# A minibinder against a Bacteroidales S9 peptidase

The starting design, a 64-residue minibinder, was modelled with its first strand paired against a strand of the target and its first helix lying on an aromatic patch alongside. The target was a peptidase S9 prolyl oligopeptidase catalytic domain-containing protein from Bacteroidales.

Target sequence: MSSRPSFIVSVYPVVTMTDETIVHNRSRTALLGRHRKDTSLRRKLSMELDIPSDMPPVFLVNCLDDPTVDYRNSVVMDYALTESGIPHKYIQFPTGGHGFGASSPQADWFPLFLDWFESLTASGSGE

Starting design: MTLADYLQRGRDRVAEYDPEDILSAVYEIWPPGDDFRVVLVITSEKTIEEVEFDPSRPGGERLN

Backbone model:
Amino acid sequence: MSSRPSFIVSVYPVVTMTDETIVHNRSRTALLGRHRKDTSLRRKLSMELDIPSDMPPVFLVNCLDDPTVDYRNSVVMDYALTESGIPHKYIQFPTGGHGFGASSPQADWFPLFLDWFESLTASGSGE
Amino acid sequence: MTLADYLQRGRDRVAEYDPEDILSAVYEIWPPGDDFRVVLVITSEKTIEEVEFDPSRPGGERLN
Repeated sequence: MSSRPSFIVSVYPVVTMTDETIVHNRSRTALLGRHRKDTSLRRKLSMELDIPSDMPPVFLVNCLDDPTVDYRNSVVMDYALTESGIPHKYIQFPTGGHGFGASSPQADWFPLFLDWFESLTASGSGE
Repeated sequence: MTLADYLQRGRDRVAEYDPEDILSAVYEIWPPGDDFRVVLVITSEKTIEEVEFDPSRPGGERLN
């Protein structure tokens, strides 16, 4: 029935378009194009500044040592989800880099997600 | 196939990218009625790829 997902896994996201100390400049240029210096548009497209109230539960993961997308993008997202009352879990690995796939033992989020997913769907607590 | 199996197929798809080209990977998950549905959205600087996995598409099917 619902067209929107029930759960989201967000891995190493680019989040802010406004914070000059952590923004991924190439992503901001790609997203905003000729409007890339428009401060109002930067704020509008910063995910951490506009969390939908009906956002489904989020599993958020990144690595502290990410050389591509500053880890603090996930930190500000975690804060915004908390302030917006969205159920979520944030896992930050000390190493693992960026773009990691199936064979990334330093950043193996898979078992942690499955544990969290099961905790949300377990019928034993839903009396 | 389990949810874990579909998510693993998604991570295999992510691994086909050069890590420097990926900006984000987002998995959208619908719980089972009769089956799971998982959509993986991979954002790069040039493209957004959407791949759907479910019992009829265990290897994934590009939506866009």

The binder's A25, Y27 and I29 made backbone hydrogen bonds along the target's S6 to V11 stretch. From the helix, L3 and L7 rested among the target's F110, F113 and F117, and R11 formed a salt bridge with its D108. All structures and binding outcomes here were computed predictions, never measured.

## Y to R at position 27, E to T at position 28

Binder Y27 lay against the target's V9, V11 and W109, and E28 against its P5. Think of this pair as a large downgrade to predicted binding. The model could not place the binder reliably, perhaps because arginine put a charge on a hydrophobic surface.

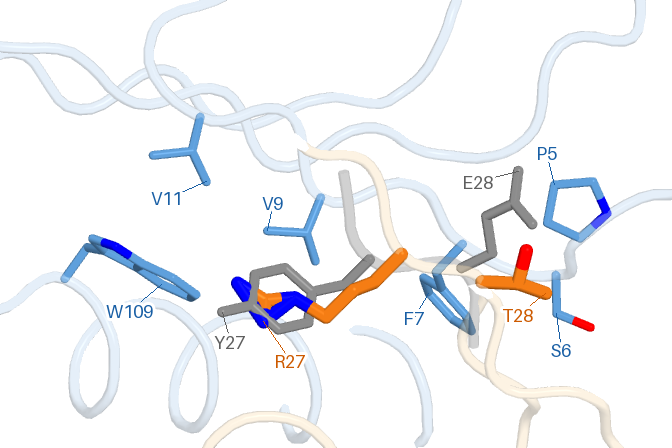
Y to R at position 27 and E to T at position 28 near target P5, V9, V11 and W109, with old side chains gray, new ones orange and target residues blue. Here and below, any dashes link polar atoms that lie close in one sampled model; a bond that most other predictions lack is treated as absent in the text.

## R to S at position 11, I to D at position 22, A to D at position 25

R11 paired with target D108, while I22 and A25 touched target Y12. According to the structural model, these mutations sharply decreased binding. No convincing pose remained, and carboxylates crowding an aromatic ring were one plausible cause.

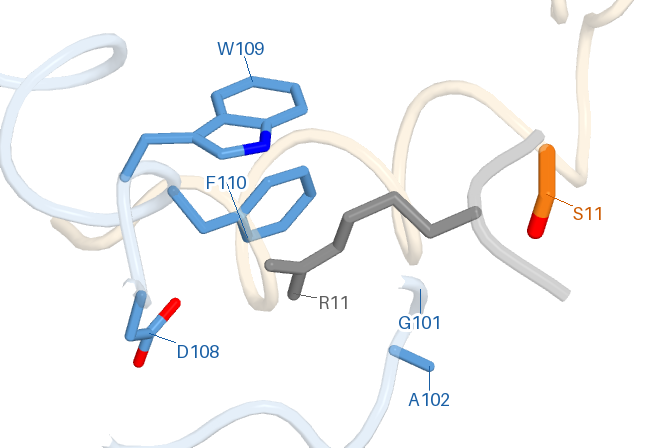
R to S at position 11, overlaid on the earlier pose, near target D108 and F110.

## A to S at position 4, E to R at position 20, Y to S at position 27

A4 grazed target F110 and L114, E20 had no regular partner, and Y27 covered target V9, V11 and W109. Set against the best design so far, this candidate was predicted to bind far less well. Its placement was uncertain, and I suspected the missing tyrosine ring.

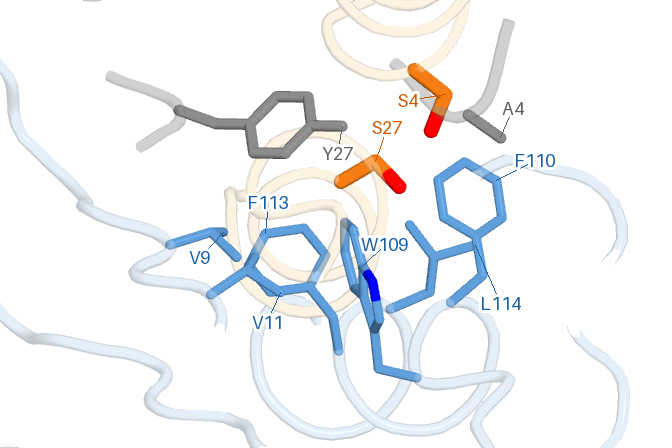
Y to S at position 27 and A to S at position 4, overlaid on the earlier pose, near target V9, W109 and L114.

## P to Q at position 31, V to T at position 41

P31 sat on target S6, and V41 made no lasting target contact. The predicted effect on affinity was beneficial, and both mutations were carried forward. Q31 only brushed target S6 and F117, and T41 stayed clear. Binder A4 now reached target L114 and I22 reached G99, suggesting a shift in seating, though the mutated residues' own contacts did not explain the gain.

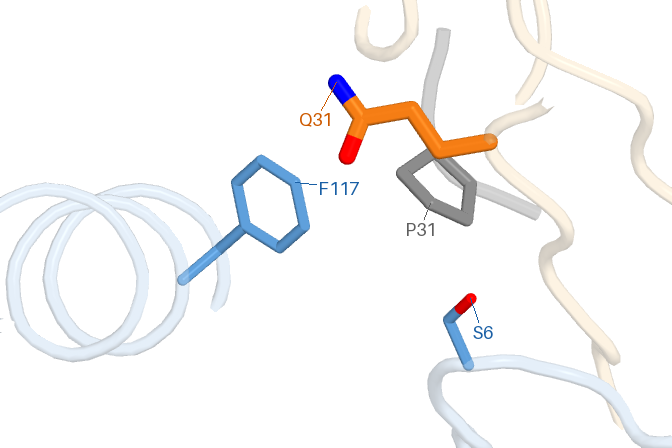
P to Q at position 31, near target S6 and F117.

## L to W at position 7, V to M at position 14

L7 nestled against target F110 and F113, while binder V14 skimmed target Y12 and F100. This candidate was predicted to bind much more weakly than the best design so far. W7 traded F113 for W109, M14 found F100, and binder R11 lost its salt bridge. The larger side chains may have unseated the helix.

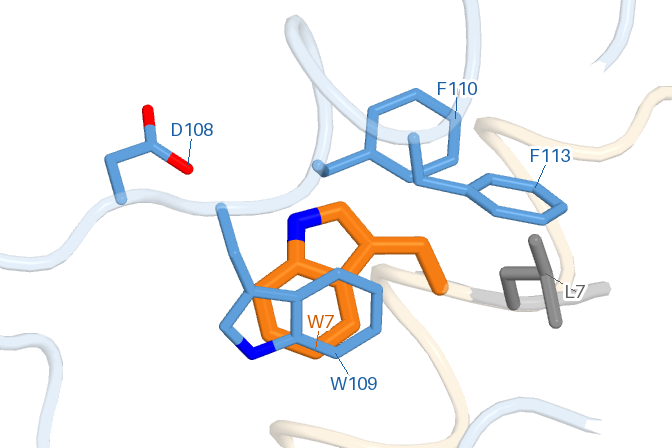
L to W at position 7, near target W109, F110 and F113.

## L to M at position 3, L to Q at position 23, E to R at position 45

L3 touched target F113 and F117, L23 lay loosely near target H24 and S27, and E45 paired with target R26. Think of these mutations as a downgrade to modelled binding. M3 added target L114 and Q23 hydrogen-bonded to S27, but R45 faced R26, so repulsion was the likeliest cost.

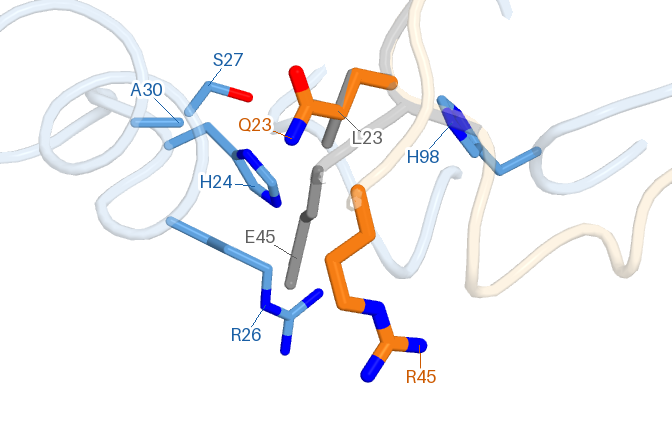
L to Q at position 23 and E to R at position 45, near target H24, R26 and S27.

## R to L at position 11, I to L at position 22

R11 engaged target A102, D108, W109 and F110, and I22 met target Y12, H98 and G99. In the model, the pair greatly decreased binding. L22 kept its partners, whereas L11 kept only F110. Position 11 probably needed a side chain capable of polar interactions.

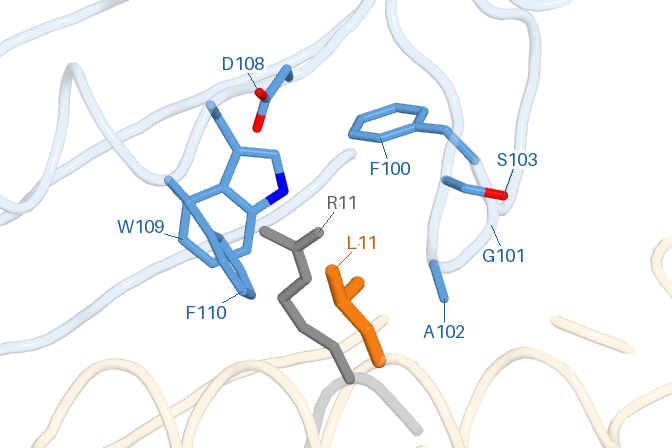
R to L at position 11, near target A102, D108 and F110.

## Q to N at position 8, S to T at position 24, Y to A at position 27

Q8 lightly touched target A102 and F110, S24 brushed target V11 and Y12, and Y27 rested on target V9 and W109. Against the best design so far, predicted binding was far inferior. N8 contacted F110 and T24 hydrogen-bonded to V11. A27 kept the backbone pairing but lost the side-chain packing, suggesting that pairing alone was insufficient.

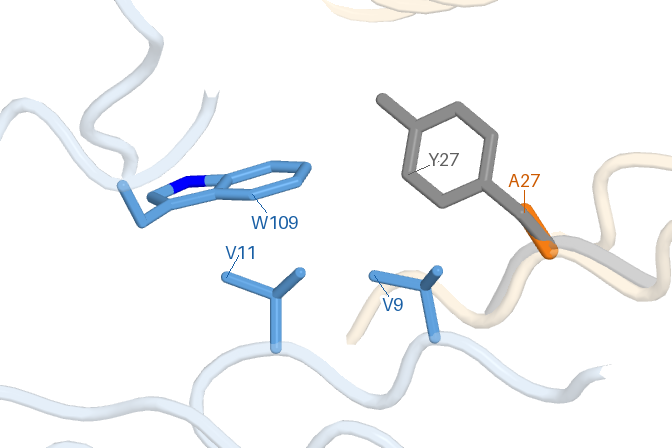
Y to A at position 27, near target V9, V11 and W109.

## L to I at position 23, A to L at position 25, P to V at position 55

L23 hovered near target H24 and H98, A25 paired with target V11 and touched Y12, and P55 was off the interface. The expected effect on affinity was favorable, and all three mutations were kept. I23 settled on H24 and made a backbone hydrogen bond to H98, L25 packed against both V11 and Y12, and V55 remained uninvolved. Fuller hydrophobic packing along the strand probably helped.

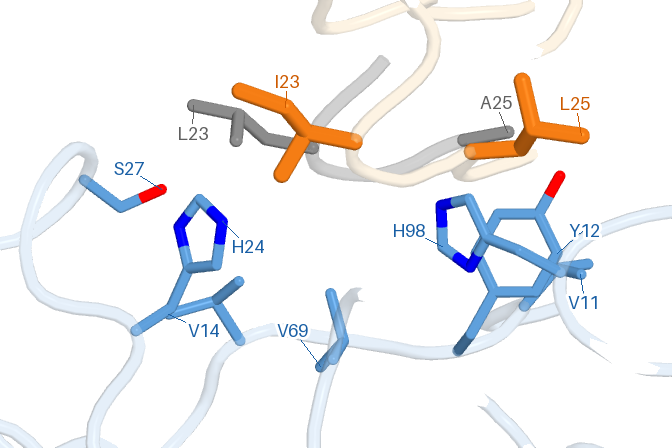
L to I at position 23 and A to L at position 25, near target V11, Y12, H24 and H98.

## R to H at position 11, E to L at position 28

R11 contacted target D108 and F110, and E28 touched target P5. This candidate was predicted to bind about as strongly as the best design so far and was not adopted. H11 gave up the salt bridge but hydrogen-bonded to the target's A102 backbone, while L28 added target I8. Either new contact might have offset the loss.

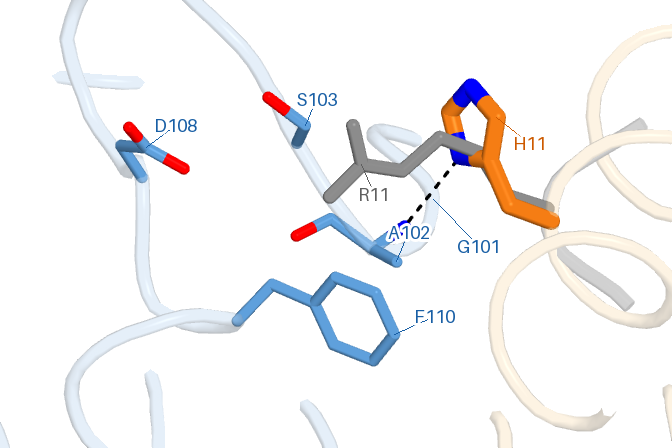
R to H at position 11, near target G101, A102 and D108.

## L to M at position 25, W to L at position 30

L25 covered target V11 and Y12, and W30 lay on target R4 and P5. Think of this pair as neutral for predicted binding, leaving the best design so far in place. M25 preserved leucine's contacts, while L30 merely grazed target S6. The tryptophan seemed dispensable, although gains elsewhere may have compensated.

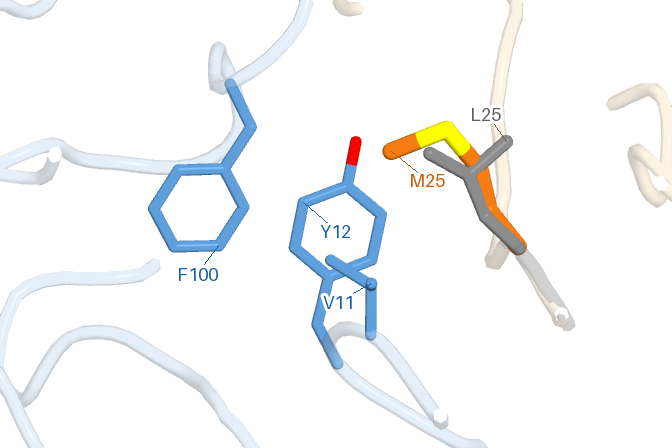
L to M at position 25, near target V11 and Y12.

## L to Q at position 3, R to K at position 11

L3 spanned target F113, L114 and F117, and R11 paired with target D108. According to the model, these mutations severely reduced binding. Q3 retained only F117, and K11 touched F110 without forming the salt bridge. Positive charge alone apparently did not replace arginine, though the polar Q3 could also have been responsible.

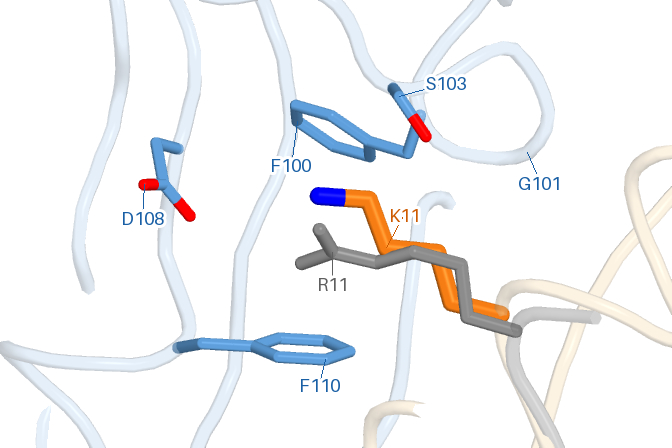
R to K at position 11, near target D108 and F110.

## L to E at position 3, F to Q at position 36

L3 and F36 both rested on target F117, with L3 also reaching F113 and L114. Compared with the best design so far, predicted binding was inferior. E3 lost F113 and Q36 scarcely reached F117, as I would expect of polar groups on a greasy patch.

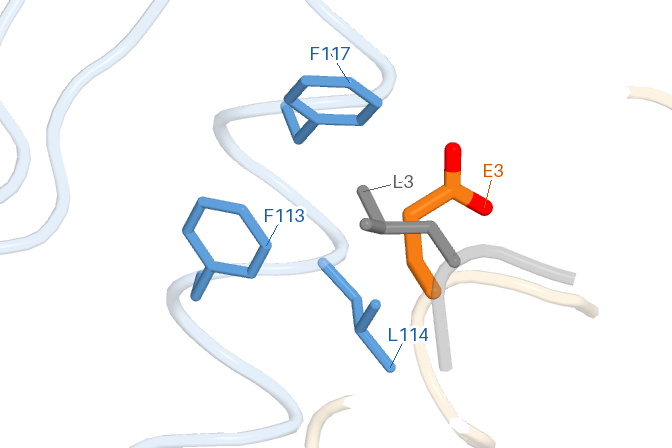
L to E at position 3, near target F113, L114 and F117.

## I to L at position 23, E to L at position 28

I23 sat on target H24, and E28 on target P5. The computed effect on affinity was beneficial, and both mutations were carried forward. The restored L23 touched target V14, H24 and V69, L28 added target I8, and binder I48 gained target R26 and S27. Broader hydrophobic coverage was the likely reason, though neither mutation was tested alone.

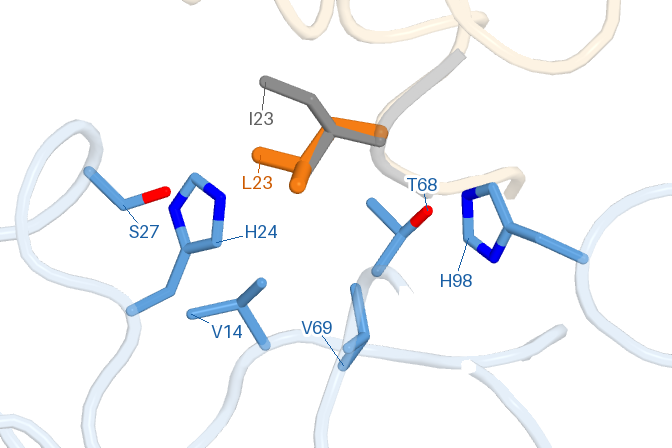
I to L at position 23, near target V14, H24 and V69.

## I to E at position 29, E to D at position 45

I29 paired with the target strand and touched its F7 and F113, while E45 held target R26. This candidate was predicted to bind far more weakly than the best design so far. The model found no dependable arrangement. A charge between phenylalanines looked costlier to me than shortening the acid.

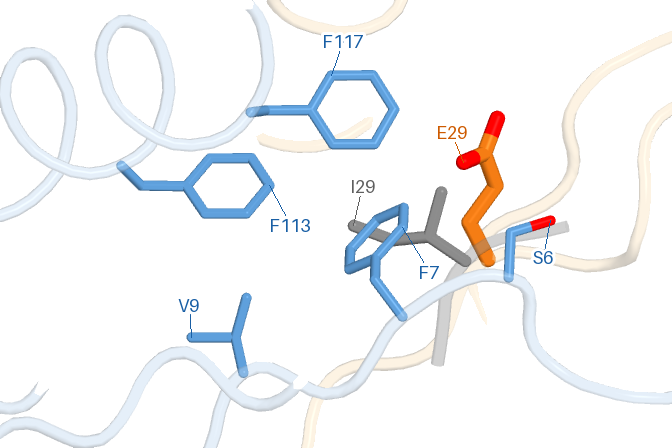
I to E at position 29, near target F7 and F113.

## R to Q at position 11, L to F at position 23, Y to R at position 27

R11 met target D108 and F110, L23 met target V14, H24 and V69, and Y27 met target V9 and W109. Think of this combination as a major downgrade to predicted binding. With no trustworthy pose the causes were inseparable, but every replacement of Y27 had accompanied a large drop.

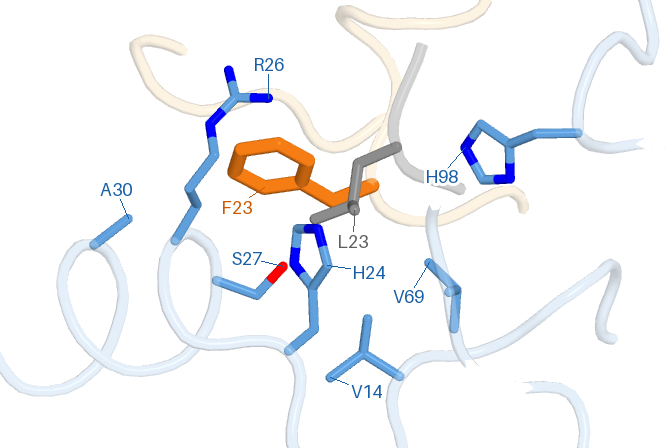
L to F at position 23, near target V14, H24 and V69.

## L to I at position 25, I to L at position 48

L25 lay on target V11 and Y12, and I48 on target R26, S27 and A30. The model found binding essentially unaffected, so neither mutation was kept. I25 added target G101 while L48 retained only R26, suggesting some tolerance for similar aliphatic shapes.

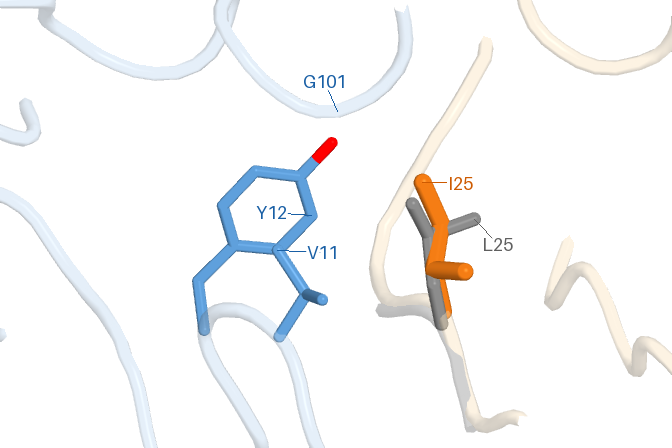
L to I at position 25, near target V11, Y12 and G101.

## Q to L at position 8, L to V at position 28, P to L at position 32

Q8 grazed target F110, L28 touched target P5 and I8, and P32 had no steady partner. Predicted binding was indistinguishable from that of the best design so far, which stood. L8 gained packing on F110, V28 lost I8, and L32 stayed clear. Binder R11 lost its salt bridge, so that bond again appeared nonessential.

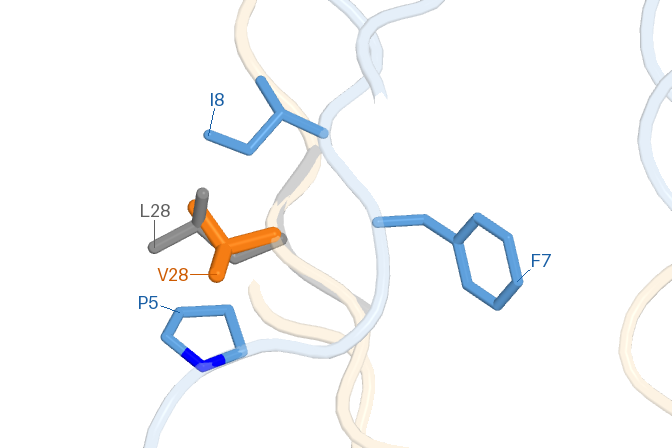
L to V at position 28, near target P5 and I8.

## What the predictions favored

The overall best design carried A to L at position 25, E to L at position 28, P to Q at position 31, V to T at position 41 and P to V at position 55. Its interface was confidently modelled, and its predicted binding far exceeded that of the start.

Final design: MTLADYLQRGRDRVAEYDPEDILSLVYLIWQPGDDFRVVLTITSEKTIEEVEFDVSRPGGERLN

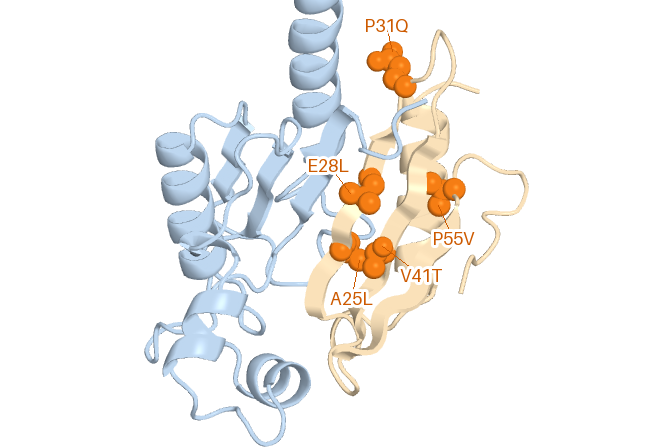
The final complex, with the target pale blue, the binder pale orange and side chains that differ from the start as orange spheres.

The predictions favored a paired strand lined with hydrophobic side chains: leucine at binder position 23, leucine, isoleucine or methionine at 25, tyrosine at 27 over target V9 and W109, and isoleucine at 29 against target F7 and F113. Leucine or valine suited position 28. Binder L3, L7 and F36 covered the target's phenylalanine patch.

At the polar edges, the model preferred glutamate at binder position 45 opposite target R26, and arginine, or possibly histidine, at 11 beside target A102 and D108. Although mutations always came in groups, the predictions argued against replacing Y27, placing polar or charged groups at 3, 25 or 29, enlarging L7 to tryptophan, or setting a positive charge against the target's R26.